Scientist: The target is a Neurobeachin beta-propeller domain-containing protein from Strongylidae, possibly a single domain: MGDSLDHRLTVRWNNFVTTTDSRCLITCGYPDYSFRVIDTDSARVRQVIYGHGDVVTCIARSETSLFADCYVVTGSNDCTVALWHWNGQQGFVAGEYNVPGETPSPRAILTGHEAAISALAVSAEHGLVLSGCEGMFILFARGPFGTCTPHATVILRCL

The starting minibinder is: SNLRREKQEMVDPNGDTYVFDLTLDENGRIVSFDGEIKDKDTDDSLTVKVELRREGRKILIDSFEVEPN

Here is the predicted structure of the unmutated complex.
Amino acid sequence: MGDSLDHRLTVRWNNFVTTTDSRCLITCGYPDYSFRVIDTDSARVRQVIYGHGDVVTCIARSETSLFADCYVVTGSNDCTVALWHWNGQQGFVAGEYNVPGETPSPRAILTGHEAAISALAVSAEHGLVLSGCEGMFILFARGPFGTCTPHATVILRCL
Amino acid sequence: SNLRREKQEMVDPNGDTYVFDLTLDENGRIVSFDGEIKDKDTDDSLTVKVELRREGRKILIDSFEVEPN
């Protein structure tokens, strides 16, 4: 059971992304508030990542590897967005030292939303994260790559 | 179409400028937005274009394009 796709996973829109090499699925929506990395060939769970205070609702990842910086961005019912470093060469969500087996830790916690995150997009090349919840979009600039806090933020409200 | 545009401008604490044109529907909801982010120190800038999609009551990001100027 733990060696395959979790049968409790409810696959919903934005509940998973694949890596560029198609070797990993990064999945969310788990009731234990985790998101998980799954090996596509074996269906084994590589990682279970905790950190959010409620269900992870959406995932986005960077497509660029030209600068050796790779990122996974998660949004949650806890109204936060988390930025995680993805080690693209070995296929894991990184912690402080970027080594296998380490407990993963977020590079940044992005706040400001007042409702559950429903939409994410990221441009790691340009240092931008766009996040959306009902009635609000936030564009986070430069913060995820330069500082933990405070982040440059631009709030765009939907009516 | 019954679309209208609204401009929003702001400066962050680092002095970078953000100028966005929002496209709104007749109910005042944002359908898309496009704009420019300009670095205070270098005058380098980025063009940002976002298309949104509504799925029921959710607003989702259909596309997010970022290009240097």

All structures and binding changes here are computed predictions, not observations.

The first round makes R29A, I37F and L52K in the binder. Arg29 has no steady contact, while Ile37 and Leu52 meet the target's Leu128 and Phe137. What happens?

Colleague: The variant comes out far behind in the prediction, with no reliable placement on the target. Burying lysine's charge or crowding Leu128 could each be responsible.

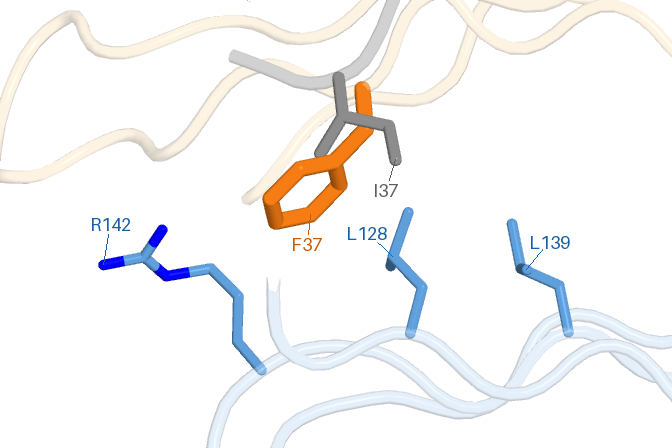
I37F near target Leu128, Leu139 and Arg142, with the old side chain gray, the new orange and target residues blue. Throughout, dashed lines are the polar contacts of just the one model drawn; the text goes by what most predictions agree on, which may be fewer bonds.

Scientist: What about D16G and F33Y? Asp16 forms a salt bridge with target Arg142, and Phe33 rests on target Leu130 and Leu156.

Colleague: Expect a weaker binder, its position uncertain. Glycine cannot pair with arginine, and tyrosine's hydroxyl may suit those leucines poorly.

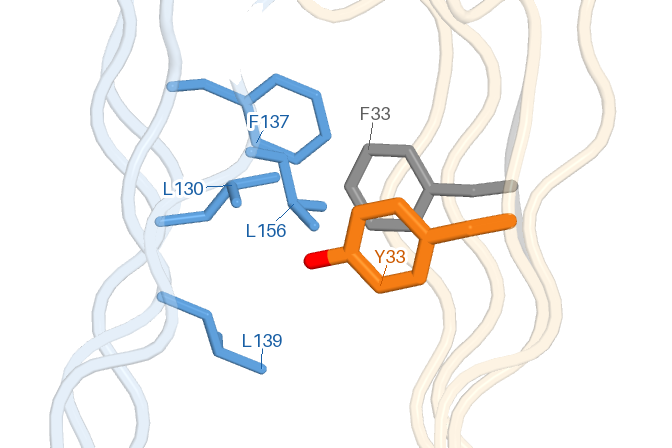
F33Y near target Leu130, Phe137, Leu139 and Leu156.

Scientist: And D16E, R53D and L60W? Asp16 has that salt bridge, Arg53 grazes target Trp13, and Leu60 leans on it.

Colleague: They come out far behind in the prediction, without a dependable pose. Glutamate keeps the charge but changes its reach, and tryptophan may be too bulky.

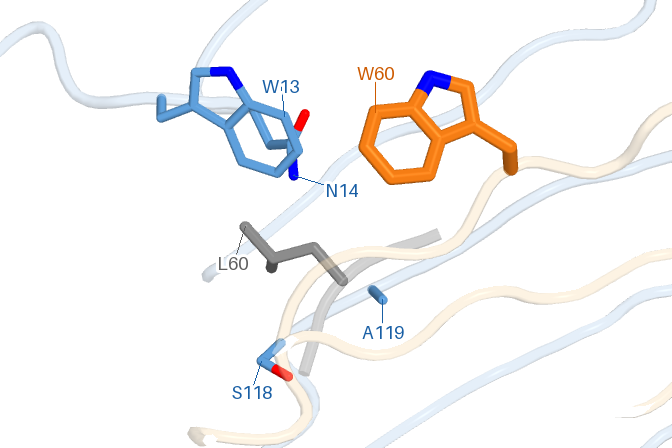
L60W, overlaid on the earlier pose, near target Trp13 and Asn14.

Scientist: Next are F20S and L46Q, where the old residues contact target Leu139 and His126, respectively.

Colleague: This is expected to be a weaker binder. Its placement is unclear, but both substitutions plausibly sacrifice hydrophobic packing.

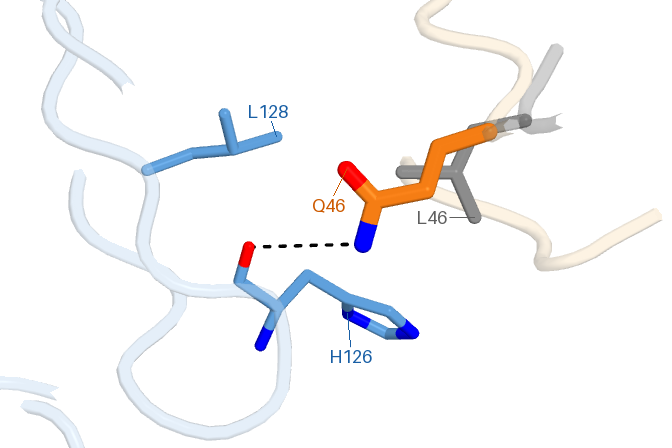
L46Q near target His126 and Leu128.

Scientist: How about G28F, V50D and V66M? Gly28 brushes target Leu159, Val50 meets target Leu130, and Val66 meets target His126 and Leu128.

Colleague: The prediction puts them far behind, with no settled pose. I suspect aspartate, since burying a charge against leucine is costly, but nothing isolates it.

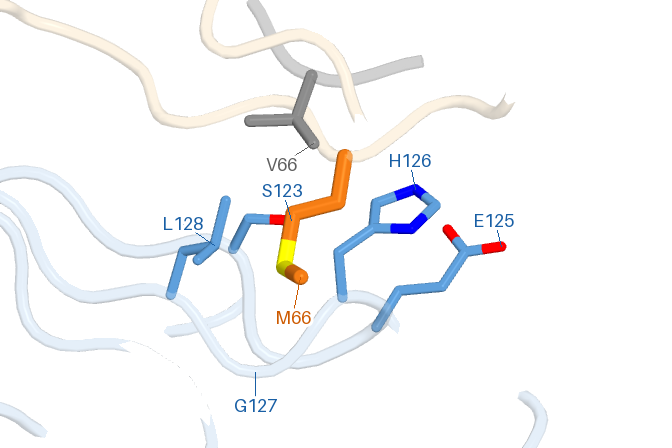
V66M, overlaid on the earlier pose, near target His126 and Leu128.

Scientist: Then R29D, F33L and I61L? Arg29 lacks a steady partner, Phe33 covers target Leu130 and Leu156, and Ile61 lies against target Ala119, Leu120, Ala121 and Leu130.

Colleague: Again, expect a weaker binder with no trustworthy placement. Both leucines remain hydrophobic, so shape may matter, though the charge reversal could too.

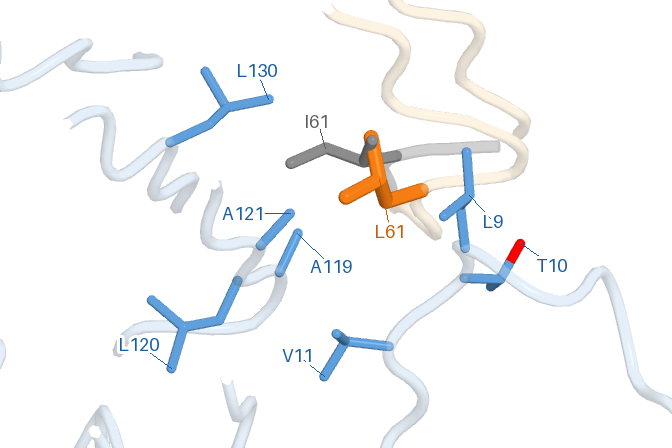
I61L near target Ala119, Leu120, Ala121 and Leu130.

Scientist: What do L52I and P68S do? Leu52 sits against target Phe137, and Pro68 just reaches target His126.

Colleague: They come out far ahead in the prediction, and both enter the working design. Ile52 keeps the Phe137 contact, while Ser68 hydrogen-bonds to His126. That bond may help, as may isoleucine's preference for strands like this one.

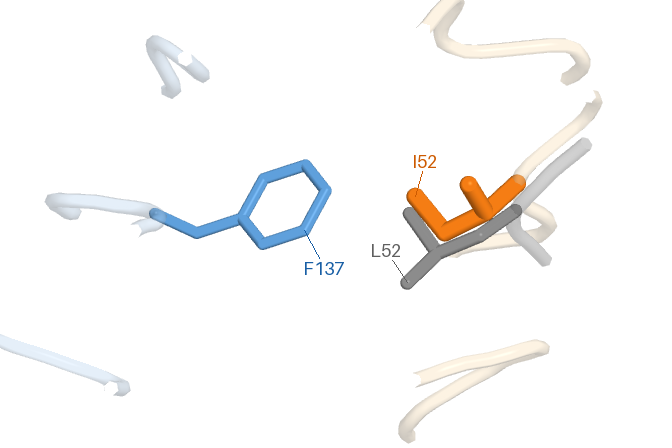
L52I beside target Phe137.

Scientist: On that design, what of F20Y, R53E and F64M? Phe20 touches target Leu139, Arg53 nothing steadily, and Phe64 spans target Ala121, Val122, Leu128, Leu130 and Leu139.

Colleague: A much weaker binder is expected. Tyr20 adds target Val154 and Leu156, and Glu53 stays unpartnered. Met64 gains target Ser123 but loses Leu128 and Leu139, so a broad ring may fill this patch better.

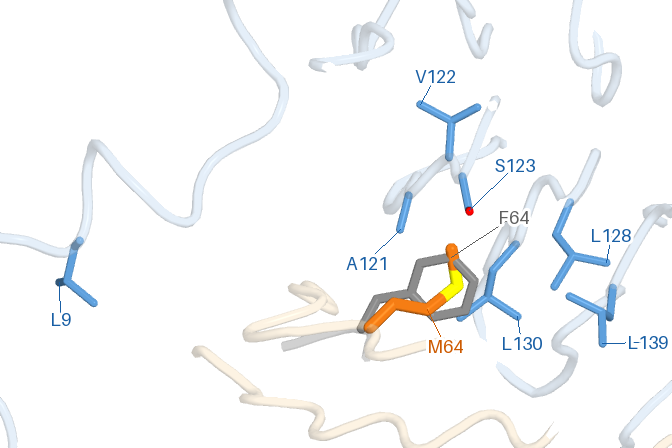
F64M near target Ala121, Val122, Leu128, Leu130 and Leu139.

Scientist: And N27D with I59L? Asn27 has no lasting contact. Ile59 makes a backbone hydrogen bond to target Ser118 and touches target Glu134 and Phe137.

Colleague: The pair comes out behind in the prediction. Asp27 grazes target Leu159, while Leu59 keeps Ser118 and Phe137 but trades Glu134 for target Gly132 and Cys133. These contacts offer no clear explanation.

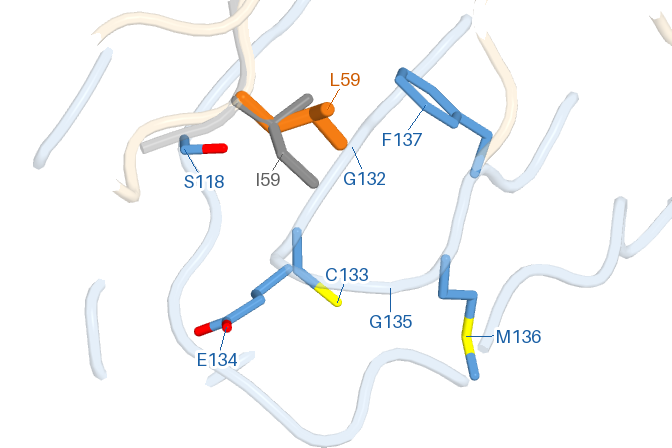
I59L near target Ser118, Cys133, Glu134 and Phe137.

Scientist: What about I37V, R57H and F64M? Ile37 meets target Leu128, Arg57 forms a salt bridge with target Glu134, and Phe64 covers its hydrophobic patch.

Colleague: That is expected to be a weaker binder. Val37 shifts to target Phe145, His57 loses the bridge, and Met64 again leaves Leu128 and Leu139. Those losses apparently outweigh new contacts from binder Leu22 and Leu60.

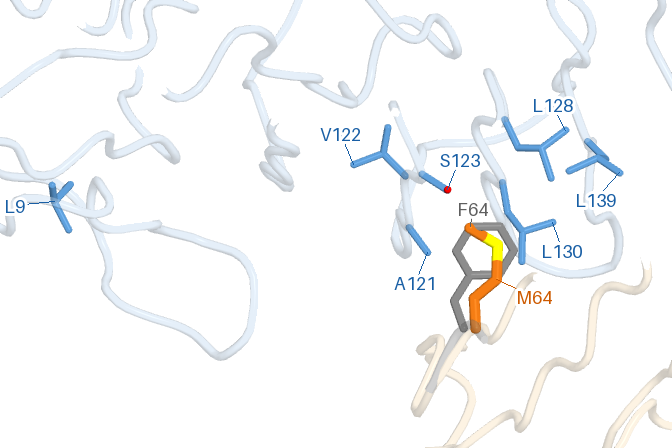
F64M near target Ala121, Leu128, Leu130 and Leu139.

Scientist: How do G28F and I61V fare? Gly28 skims target Cys158 and Leu159, and Ile61 contacts target Ala119 through Ala121, plus Leu130.

Colleague: In the prediction, they fall behind. Phe28 settles against Leu159, but the shorter Val61 loses target Leu120. Valine may underfill the site, or the loop may need glycine's flexibility.

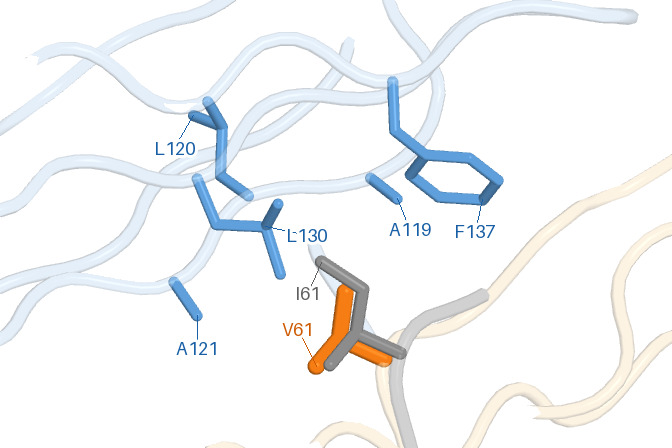
I61V near target Ala119, Leu120, Ala121 and Leu130.

Scientist: And F33Y, K58R and I61T? Phe33 touches target Leu130, Phe137 and Leu156, Lys58 brushes target Asn14 and Ser118, and Ile61 occupies that same site.

Colleague: Expect a far weaker binder, with no convincing pose. Tyrosine and threonine both bring hydroxyls to hydrophobic surfaces, where they may lack hydrogen-bond partners.

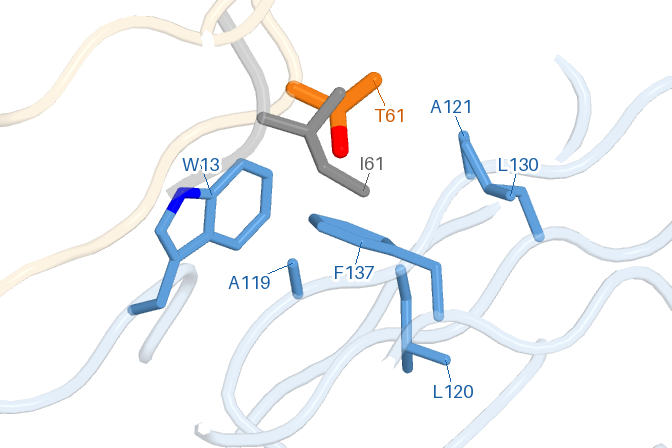
I61T near target Ala119, Leu120, Ala121 and Leu130.

Scientist: What about G35V, T42S and I59L? Gly35 and Thr42 have no steady contacts, and Ile59 meets target Ser118, Glu134 and Phe137.

Colleague: This comes out ahead in the prediction, and all three join the working design. Val35 grazes target Leu139, Ser42 stays unpartnered, and Leu59 keeps Ser118 and Phe137 while reaching target Gly135 and Met136. Binder Arg54 gains a hydrogen bond to the backbone of target Leu159, though some packing elsewhere disappears, including Phe64's against target Leu128. Since I59L also appeared in a losing round, valine stabilizing the binder's strand may be what helps.

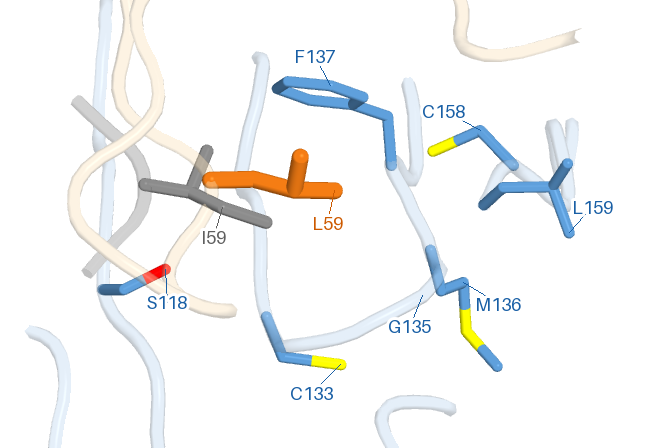
I59L near target Ser118, Gly135, Met136 and Phe137.

Scientist: From there, Q8E and N27D? The old residues only brush target Leu156 and Leu159, respectively.

Colleague: The variant comes out about level in the prediction, so neither is kept. Glu8 loses its faint contact and Asp27 retains its own, suggesting these peripheral positions tolerate charge.

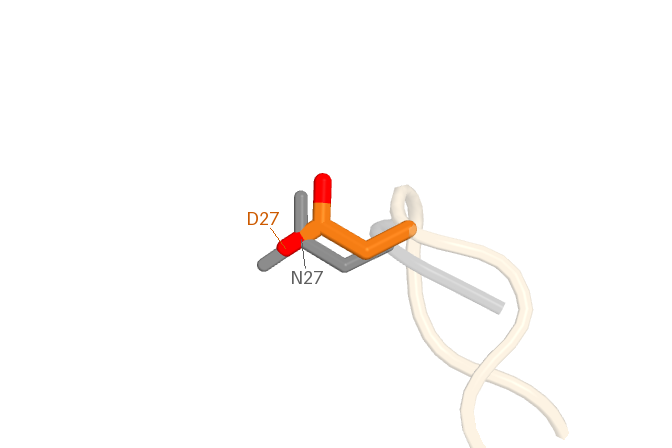
N27D, with no target residue close enough to draw.

Scientist: And R54Q, L59I and I61V? Arg54 bonds to target Leu159, Leu59 meets target Ser118 and Gly135 through Phe137, and Ile61 now also reaches Phe137.

Colleague: Together they are expected to make a much weaker binder. Gln54 loses the bond, Ile59 retains only Phe137, and Val61 merely skims its site. This stretch probably loosens as a whole.

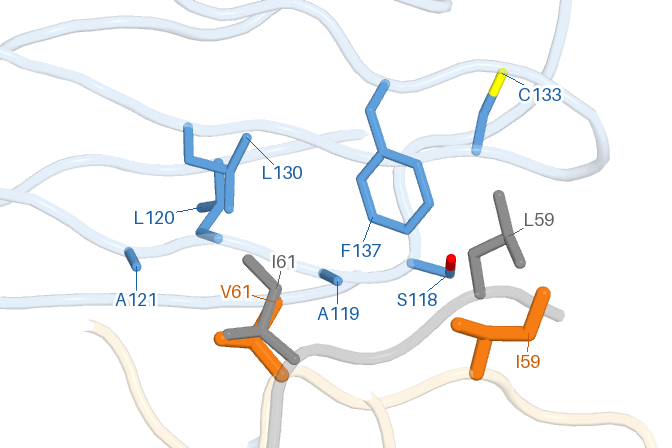
L59I and I61V near target Ser118, Ala119, Leu130 and Phe137.

Scientist: What of R54N and R57H? Those arginines hold target Leu159's backbone and target Glu134, respectively.

Colleague: The prediction leaves this variant far behind. Neither replacement keeps a steady contact, and binder Leu59 slips off target Gly135 and Met136. Arginine's reach and charge seem valuable at one or both positions.

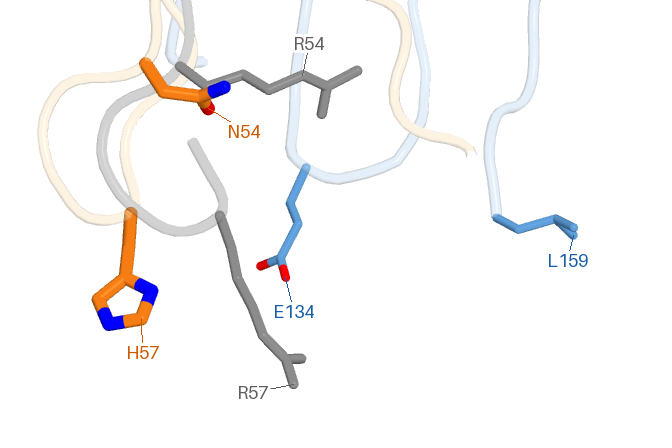
R57H and R54N near target Glu134 and Leu159.

Scientist: Then D12E and L46H? Asp12 rests on target Ala152, and Leu46 on target His126.

Colleague: A far weaker binder is expected. Glu12 moves to target Val154, binder Tyr18 picks up Ala152, and His46 still meets His126. The contacts hardly explain so large a drop.

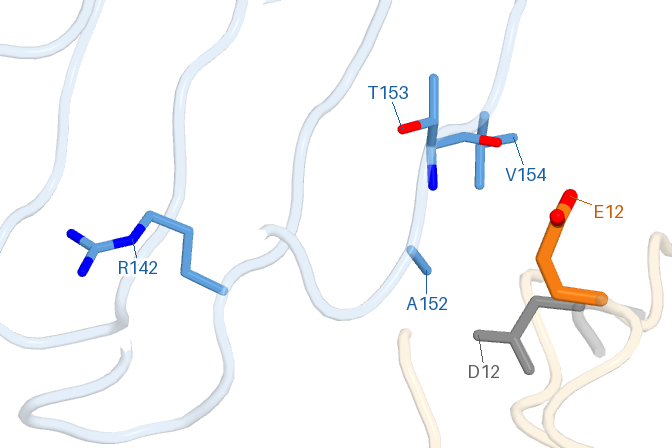
D12E near target Arg142, Ala152 and Val154.

Scientist: How about Q8A and Y18F? Gln8 grazes target Leu156, and Tyr18 covers target Leu139, Ala141 and Val154.

Colleague: They come out far behind in the prediction. Ala8 and binder Phe20 both lose Leu156, and Phe18 loses Leu139. Since position 8 tolerated glutamate, I suspect the missing hydroxyl, though alanine might also weaken its strand.

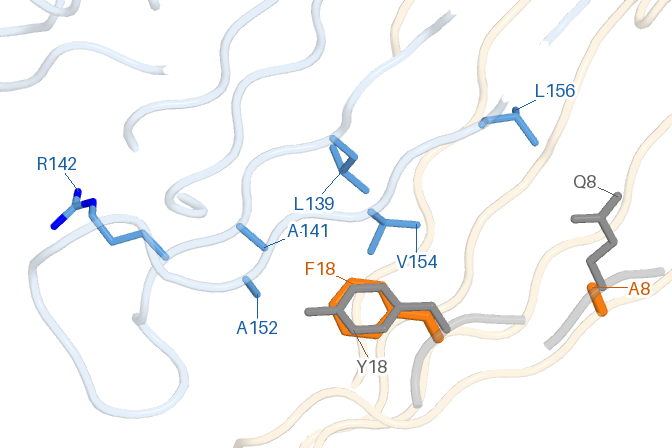
Y18F and Q8A near target Leu139, Ala141, Val154 and Leu156.

Scientist: And M10Y with I52L? Met10 lies against target Val154, and Ile52 against target Phe137.

Colleague: This is expected to be a much weaker binder. Both contacts persist, and binder Asn14 gains a hydrogen bond to target His151, but binder Arg54 loses its bond to target Leu159. That fits isoleucine helping at 52, although tyrosine's bulk could also shift the binder.

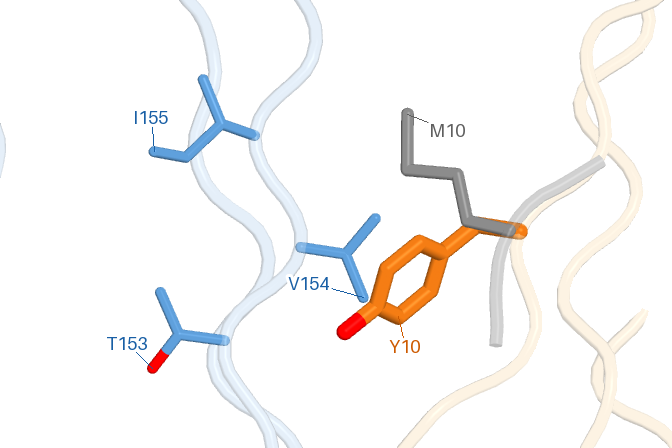
M10Y near target Thr153, Val154 and Ile155.

Scientist: Which design is best overall, and what does this target want?

Colleague: The working design, carrying G35V, T42S, L52I, I59L and P68S, comes out far ahead of the start in the prediction, with a confidently modelled interface: SNLRREKQEMVDPNGDTYVFDLTLDENGRIVSFDVEIKDKDSDDSLTVKVEIRREGRKLLIDSFEVESN

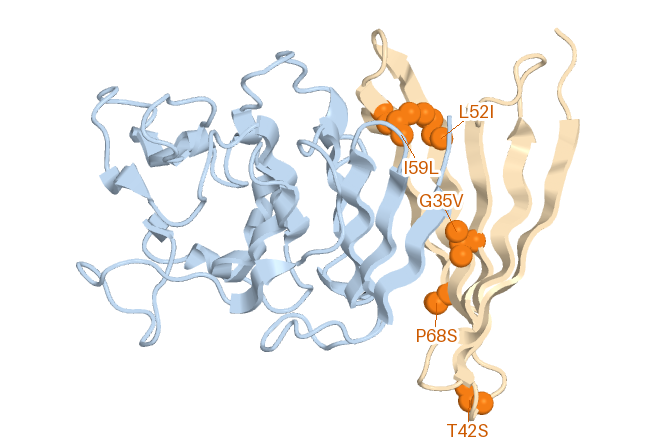
The final complex, target pale blue and binder pale orange, with substituted side chains as orange spheres.

The predictions favor closely fitted hydrophobic side chains on the binder's strands. Phe33, Val50, Ile61 and Phe64 surround target Leu130, while Ile52 and Leu59 meet target Phe137. Met10, Tyr18 and Phe20 cover target Val154, and Ile37, Leu46 and Val66 cover the patch at target His126 and Leu128.

Around that core, they favor polar anchors: Asp16 with target Arg142, Arg57 with target Glu134, Arg54 with target Leu159's backbone, and Leu59's backbone with target Ser118.

They disfavor new charges or hydroxyls in the core, smaller residues at binder positions 61 and 64, and shorter replacements for Arg54 and Arg57. Because substitutions always came in groups, each individual preference remains an inference.